Client: My target puts opposite demands side by side. Acidic D37 and D38 sit near basic R43 and R110, with an oily stretch, F51, V52 and I53, alongside. One antibody surface has to answer charge in one place and grease in another. The target is an SH3b domain-containing protein from Alphaproteobacteria, and the binder is an antibody Fv.

Target sequence: MRRLFATLLAVITLAPQTGHATADGPDAWRVTGVASDDVLNVRVGPGTAYFVIDALPHDARGVQMDICVPTVTRDQYFALGPADQAALNAYTPWCLVEWQGVQRGWVNRRFLTEDMD
Starting design: VH: EVQLQESGPSLVKPSQTLSLTCSVTGDSIENARYSWIRKFPGNKLEYMGYIFDDEDIYYHPSLKSRISITRDTSKNQYYLQLNSVTTEDTATYYCARGIMSYWGQGTSVTVSS VL: DIVLTQSPATLSVTPGDSVSLSCRASQSVSSSLHWYQQKSHESPRLLIKYVSDRMSGIPSRFSGSGSGTDFTLSINSVETEDFGMYFCQQNTRLPRTFGGGTKLEIK

Co-folded model of the target and the binder:
Amino acid sequence: MRRLFATLLAVITLAPQTGHATADGPDAWRVTGVASDDVLNVRVGPGTAYFVIDALPHDARGVQMDICVPTVTRDQYFALGPADQAALNAYTPWCLVEWQGVQRGWVNRRFLTEDMD
Amino acid sequence: EVQLQESGPSLVKPSQTLSLTCSVTGDSIENARYSWIRKFPGNKLEYMGYIFDDEDIYYHPSLKSRISITRDTSKNQYYLQLNSVTTEDTATYYCARGIMSYWGQGTSVTVSS
Amino acid sequence: DIVLTQSPATLSVTPGDSVSLSCRASQSVSSSLHWYQQKSHESPRLLIKYVSDRMSGIPSRFSGSGSGTDFTLSINSVETEDFGMYFCQQNTRLPRTFGGGTKLEIK
């Protein structure tokens, strides 16, 4: 059971994520994939149809990711058939972020990577 | 080094469509945001919009009903179309990259009968 | 829209003078406030990005400062090549907006 749980943790880290702070502090993220002469648009909702309310620098660090959408519970995910699981995994995730202690808004998940340094 | 160059007609009649091309060298247009800006007589600059990719395009609300920004990545070009022009659209038109760190030389467009 | 108000509209100076150009935003702008120079018959040139980050090749006599709604471009010891138009510009919100400009001219 504990070895299967460790295997499930590896699987869970590949599934759509809900970013939350832990008791020891949140995972830190940084902006990636944005040209050094550009900015990351921050929007009022999860998608490019939602208007821009803020911008992050291309090299912003210490980004906190609150929640990403679309999201389902583990039980909901495993109740889906394979075609619906594939469709869910094909959506582009958008994440609600905080930066410098302030909730900023929504960014495309593809522009966030773990802040390891 | 990134270079941008605007091209298109210098004279357009009222009610016609203004069509401009921005040719980019020294970078692939797939990798950055490209904008159109215009400068009116009297030195007022107006941001018109951008294309980042086919799903992330922005238009200034005042132009939204008549503007289109598109691209052809195989030609490394992006385009401006502005429909139903009037003399108030007379301006110098610029293309720019990123936060507008690189600009083309600009192309002067007059809308007149 | 974020309105950027530049003052003064015109600065008449002698080469060697030091000047400050003001840009005031109608609402708070984060770090995405930039300064451009445009000389006659040229395209705008980015001088300073993100309030204070001078672009490569821009002389050290140019500096930027400010935060929130109030921003300043400073030119220490103006040179003859510095005369022209100066614009502030913000990328915090869409649409991106420009100030009305300050003309720096020889006295």

Consultant: Binder residues carry the prefix H: or L:, and unprefixed residues are the target's. Numbering runs sequentially along each chain, not by an antibody scheme. Everything here, structures and binding effects alike, is computational prediction; no experiment stands behind it.

Client: The first mutant carries four replacements. In CDR-H3, H:R97H removes an arginine that forms a salt bridge with D37. In the light chain, L:S30Y (CDR-L1) and L:T92S (CDR-L3) change residues that only graze the target, and L:R93K (CDR-L3) changes one that rests against I53. Does this set give better predicted affinity than the template, here the starting design?

Consultant: Yes, better predicted affinity, so this mutant becomes the template. H:H97 now hydrogen-bonds to D37, while the three new light-chain residues hold no lasting contact. Salt bridges from H:R97 to D37 and L:R96 to D38 are both gone, so the listed contacts don't explain the gain, and no single replacement can claim it.

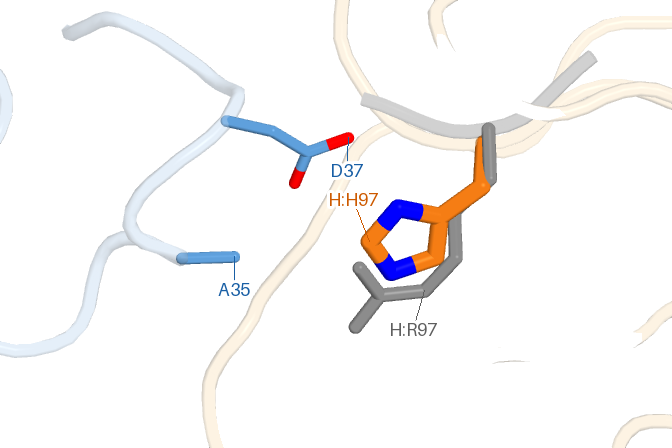
H:R97H beside target residues A35 and D37, with the old side chain in gray, the new one in orange and the target in blue. Dashes in these pictures mark polar contacts in a single prediction; the text goes by what most predictions agree on, which may be fewer bonds.

Client: Next, H:H97R and L:K93R put both arginines back. H:H97 has its hydrogen bond to D37, and L:K93 touches nothing steadily. Is it correct to say that this mutant outperforms the template in predicted binding?

Consultant: Incorrect; it is predicted to underperform, and the template stays. H:R97 recovers its salt bridge with D37 and L:R93 lies against F51, yet H:D56 loses its salt bridge with R43 and its contact with T48. Perhaps the recovered charge pair doesn't repay what is lost elsewhere.

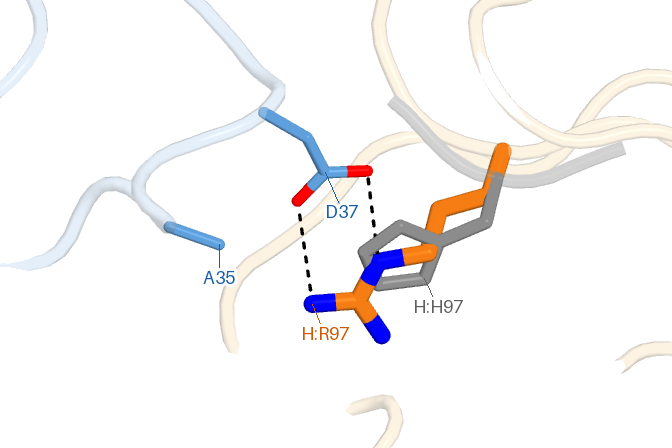
H:H97R beside target residues A35 and D37.

Client: Now H:D53G, H:G98V, H:I99Q and L:S92T. H:D53, in CDR-H2, forms a salt bridge with R110. In CDR-H3, H:G98 brushes D37 and D38, and H:I99 pairs backbone to backbone with D37. L:S92 makes no steady contact. Before I order this mutant, is it predicted to hurt binding?

Consultant: Yes, predicted binding suffers badly, and the template stays. The model no longer settles on a trustworthy arrangement, so there are no new contacts to read. Losing the negative charge opposite R110 may contribute, but four replacements came together and the blame can't be divided.

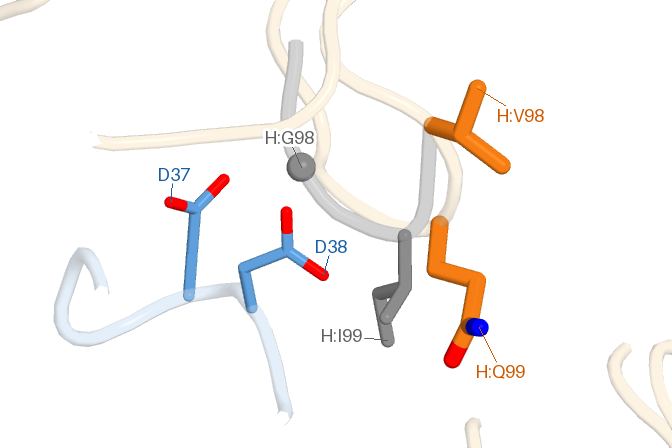
H:I99Q and H:G98V near target residues D37 and D38, with the variant laid onto the earlier design's pose.

Client: Then H:A32Q, H:R33P, H:D56E and H:Y102I. H:A32 and H:R33 are in CDR-H1; the first skims A35 and D38, and the second forms a salt bridge with D38. H:D56, in CDR-H2, pairs with R43 and touches T48. H:Y102, in CDR-H3, lies against D37. Rank this mutant against the template: which is predicted to bind more strongly?

Consultant: The template, by a wide predicted margin, so it stays. The mutant has no dependable predicted pose. H:R33P is a plausible contributor, since proline has no charge to offer D38, but it isn't tested alone.

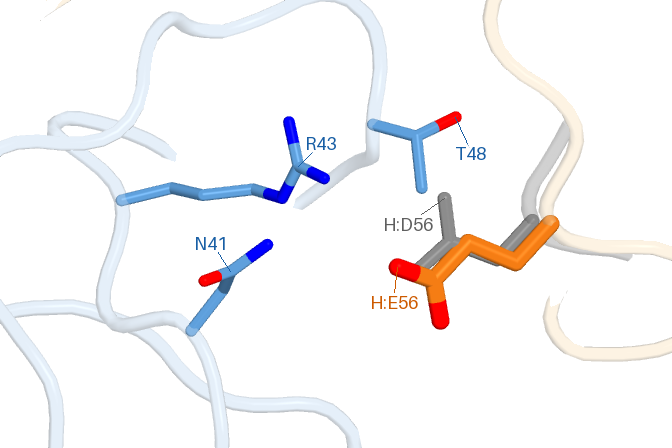
H:D56E near target residues N41, R43 and T48, with the variant laid onto the earlier design's pose.

Client: Here the replacements are H:Y50F and H:F52I in CDR-H2, H:Y102D in CDR-H3 and L:Y50I in CDR-L2. H:Y50 sits at the edge of N41 and R43, H:F52 against F111, H:Y102 against D37, and L:Y50 just reaches V39. Does this mutant have better predicted affinity than the template?

Consultant: No, far poorer predicted affinity, and the template stays. Again the modelled complex is too uncertain to interpret. One likely problem is H:Y102D, which sets a negative charge where the tyrosine met acidic D37, though its share can't be separated from the rest.

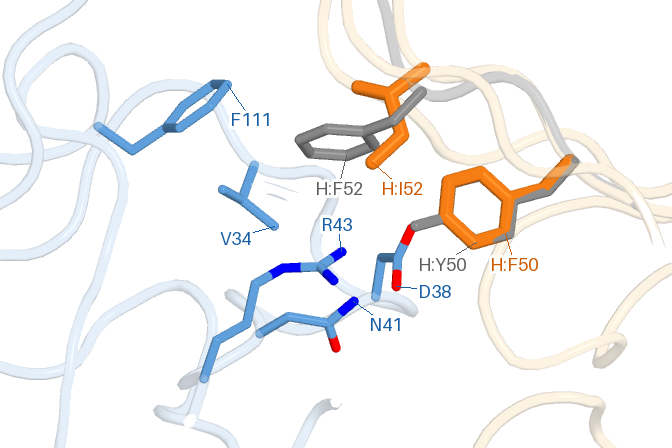
H:F52I and H:Y50F near target residues V34, D38, N41, R43 and F111, with the variant laid onto the earlier design's pose.

Client: Next come H:N31L, H:D56G, H:S101G and L:S92L. In CDR-H1, the H:N31 side chain hydrogen-bonds to the backbone of G33, and its own backbone pairs with A35. H:D56 still holds R43 and T48, H:S101 in CDR-H3 hydrogen-bonds to D37, and L:S92 has no firm contact. Is it correct that this mutant is predicted to outperform the template?

Consultant: Incorrect; it falls far short in the predictions, and the template stays. No credible placement emerges. Three polar side chains that were engaging the target are removed at once, which probably matters, but the mutant can't say which one matters most.

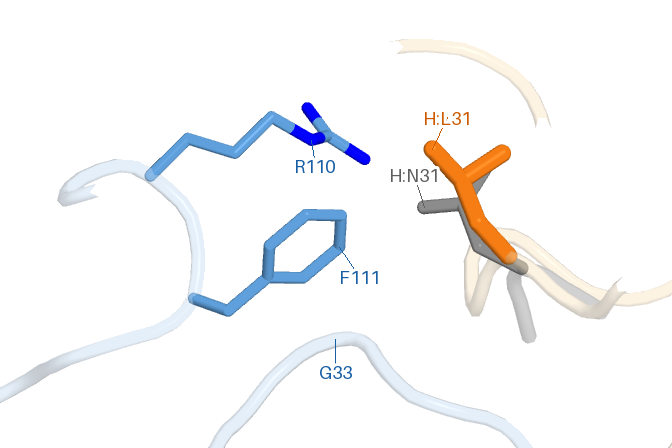
H:N31L near target residues G33, R110 and F111.

Client: H:N31S, H:I99L, L:Y50I and L:V51A are next. H:N31 has the G33 and A35 bonds just described, H:I99 its backbone pairing with D37, and L:Y50 its light touch on V39. L:V51, also in CDR-L2, makes no steady contact. Does this mutant hurt predicted binding?

Consultant: No, it is predicted to help, and it becomes the template. The binder shifts on the target. H:L99 keeps the D37 pairing and gains contact with D38, L:I50 rests on V39 and A55, and L:Y30 now reaches F51 and I53. H:S31 only grazes G33 and A35, and H:D56 loses R43. Wider nonpolar contact may be what pays. L:Y50I also sat in a mutant that fared far worse, so it is unlikely to have caused that failure by itself.

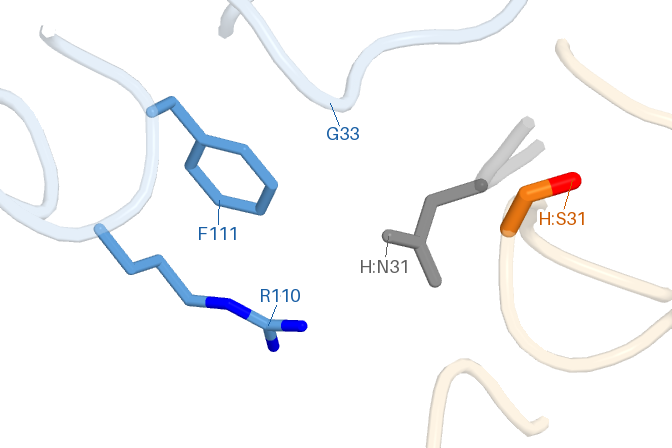
H:N31S near target residues G33, R110 and F111.

Client: Two CDR-H3 replacements now, H:L99A and H:S101L. H:L99 pairs with the D37 backbone and covers D38, while the H:S101 side chain hydrogen-bonds to the backbone of D37. Which is predicted to bind more strongly, mutant or template?

Consultant: The template, by a large predicted margin, and it stays. The mutant yields no reliable interface. Alanine offers less surface than leucine, and leucine can't replace serine's side-chain hydrogen bond; either loss could weigh here.

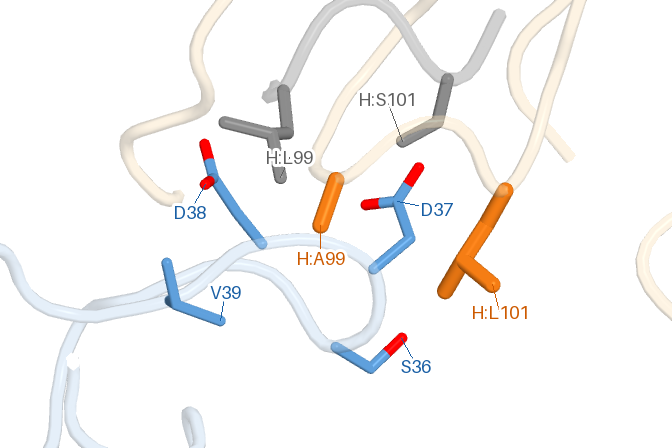
H:L99A and H:S101L near target residues S36, D37, D38 and V39.

Client: H:H97R appears again, this time with L:Y30S. H:H97 hydrogen-bonds to D37, and L:Y30 lies on F51 and I53. Better predicted affinity than the template?

Consultant: No, much poorer predicted affinity, so the template stays. The predicted pose can't be relied on. Serine gives up the aromatic surface that met F51 and I53, a probable cost. H:H97R has now accompanied a loss twice, each time with a partner.

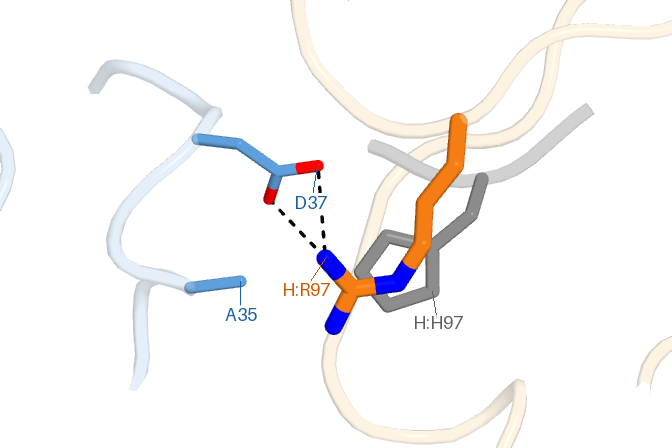
H:H97R near target residues A35 and D37.

Client: What about H:R33K with L:Y30H? H:R33 forms a salt bridge with D38, and L:Y30 still covers F51 and I53. Would it be correct to say that this mutant is predicted to outperform the template?

Consultant: Incorrect; it is predicted to bind less well, and the template stays. H:K33 keeps the salt bridge and adds hydrogen bonds to D38 and V39, but L:H30 merely brushes D54, and L:I50 loses A55 as the pose moves. The lost nonpolar contact is the likelier cost, though the two replacements aren't separated.

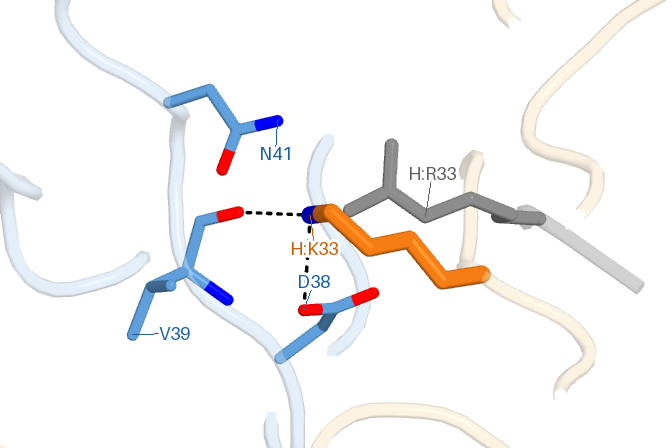
H:R33K near target residues D38, V39 and N41.

Client: Now H:D53N in CDR-H2 and L:S32V in CDR-L1. H:D53 has its salt bridge with R110, and L:S32 barely meets V52. Should I expect this mutant to hurt predicted binding?

Consultant: No, the prediction is that it helps, and it becomes the template. H:N53 only skirts R110, while L:V32 sits against V52 and I53. A nonpolar side chain suits those neighbors, which may outweigh the lost charge pair.

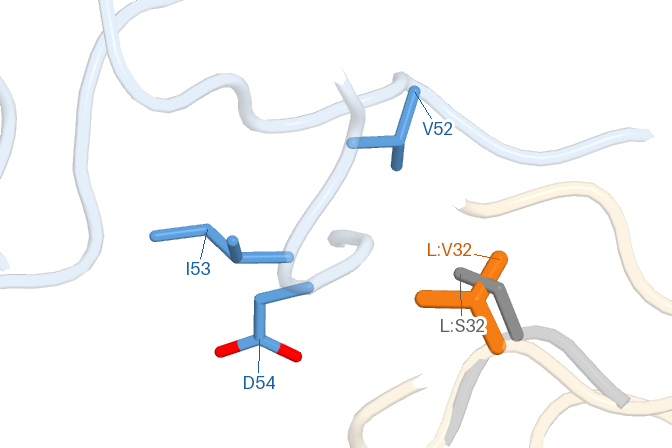
L:S32V near target residues V52, I53 and D54.

Client: Next, L:M55F in CDR-L2 and L:R96Y in CDR-L3. L:M55 rests against D37, and L:R96 is at the fringe of N41. Rank this mutant against the template on predicted binding.

Consultant: Neither leads; they are predicted to be about equal, so the template stays. L:F55 keeps the D37 contact, and L:Y96 holds nothing steady. With one contact preserved and the other slight to begin with, a level result is unsurprising.

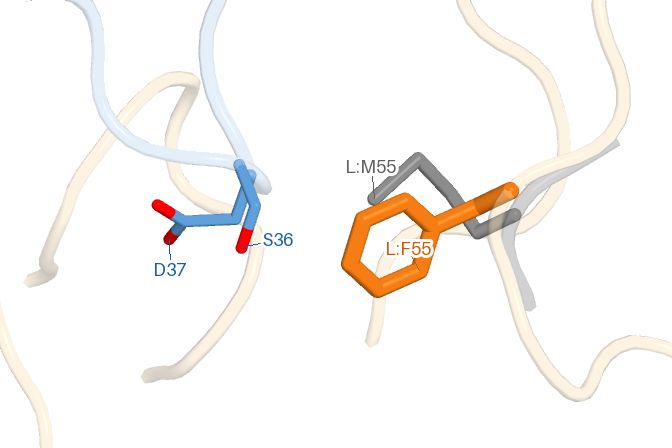
L:M55F near target residues S36 and D37.

Client: L:S92V and L:K93L, both in CDR-L3, follow. L:S92 now hydrogen-bonds with the V52 backbone through both its backbone and its side chain, and L:K93 lies along F51. Does this mutant offer better predicted affinity?

Consultant: No, far poorer predicted affinity, and the template stays. L:V92 only skims V52, and L:L93 moves to I53. Valine can't supply serine's side-chain hydrogen bond, a likely part of the loss, but L:K93L changes alongside it.

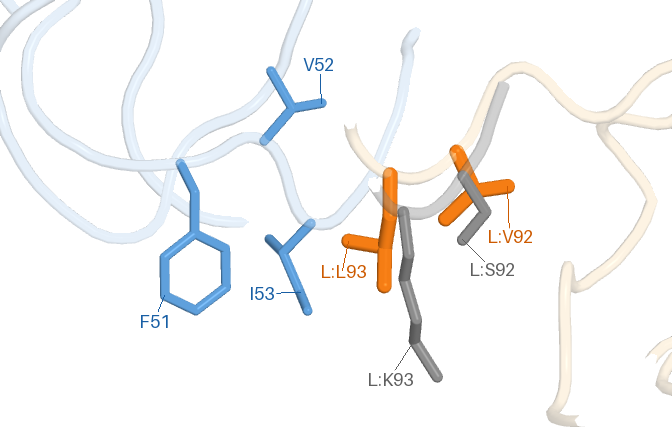
L:S92V and L:K93L near target residues F51, V52 and I53, with the old binder laid onto the new pose.

Client: L:M55F returns, paired with L:L94S in CDR-L3. L:M55 touches D37, and L:L94 has no steady contact. Is this mutant correctly described as outperforming the template in predicted binding?

Consultant: Correct; it is predicted to be better, and it becomes the template. L:F55 still rests on D37, L:S94 makes no lasting contact, and L:K49 loses V39. The contacts don't account for the gain, and neither replacement is isolated.

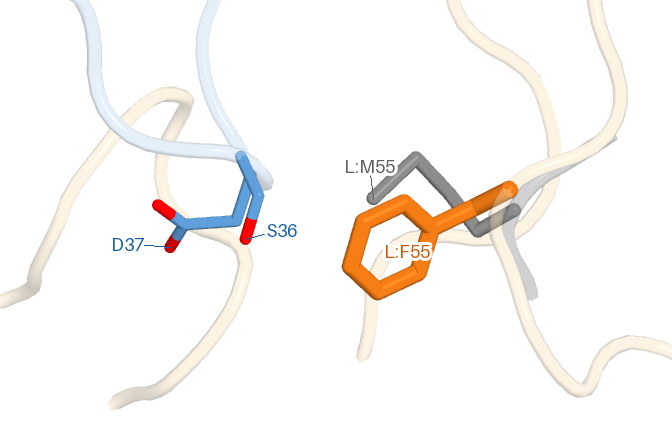
L:M55F near target residues S36 and D37.

Client: Then H:M100L in CDR-H3, with L:R96Y once more. H:M100 has no steady contact, and L:R96 sits close to R43, like charge facing like. Does this mutant hurt predicted binding?

Consultant: No, it is essentially neutral in the predictions, and the template stays. Neither new residue holds the target. H:D56 regains its salt bridge with R43, yet no advantage follows. Removing the like-charge neighbor might have been expected to help; the contacts don't show why it doesn't.

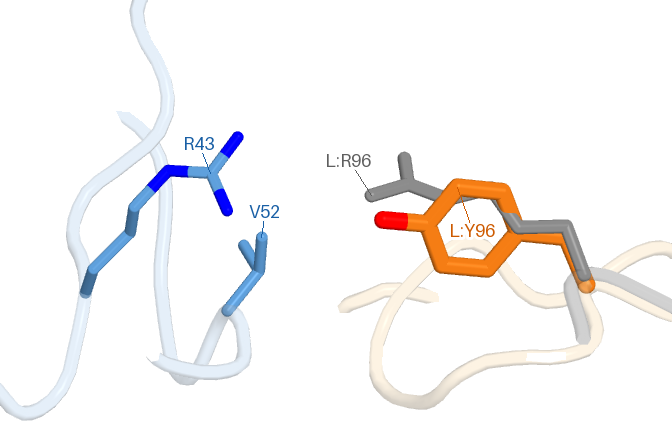
L:R96Y near target residues R43 and V52.

Client: Which design stands as the overall best?

Consultant: The mutant that brought in L:M55F and L:L94S, with everything carried forward before it. It is predicted to bind far better than the starting design.

Final design: VH: EVQLQESGPSLVKPSQTLSLTCSVTGDSIESARYSWIRKFPGNKLEYMGYIFNDEDIYYHPSLKSRISITRDTSKNQYYLQLNSVTTEDTATYYCAHGLMSYWGQGTSVTVSS VL: DIVLTQSPATLSVTPGDSVSLSCRASQSVYSVLHWYQQKSHESPRLLIKIASDRFSGIPSRFSGSGSGTDFTLSINSVETEDFGMYFCQQNSKSPRTFGGGTKLEIK

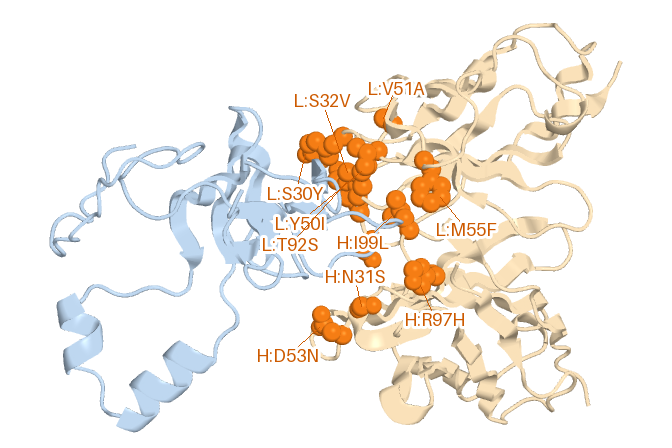
The whole final complex, with the target in pale blue, the binder in pale orange and the side chains that differ from the start as orange spheres.

Client: So what does this target want from a binder?

Consultant: The predictions favor a CDR-H3 that fits closely around D37. H:99 wants a sizable aliphatic side chain: isoleucine and leucine both serve, while glutamine and alanine appear only in mutants that fail badly. H:101 wants serine, small and able to hydrogen-bond; glycine and leucine both accompany large losses. H:97 favors histidine over arginine, despite arginine's salt bridge.

Around it, keep H:R33 facing D38, H:Y102 against D37 and H:F52 against F111. Their replacements all sit in losing mutants, though never alone. For the oily stretch, the predictions favor tyrosine at L:30 and valine at L:32. L:92 looks best as serine, since threonine, leucine and valine all coincide with large losses, and L:93 looks best as lysine.

Avoid acid near D37, and avoid trading away nonpolar contact with F51, V52 and I53. Don't count salt bridges as a scorecard either: those to R43 and R110 disappear in mutants predicted to be better. Most of these lessons come from replacements made together, so treat them as leanings until each is tested singly.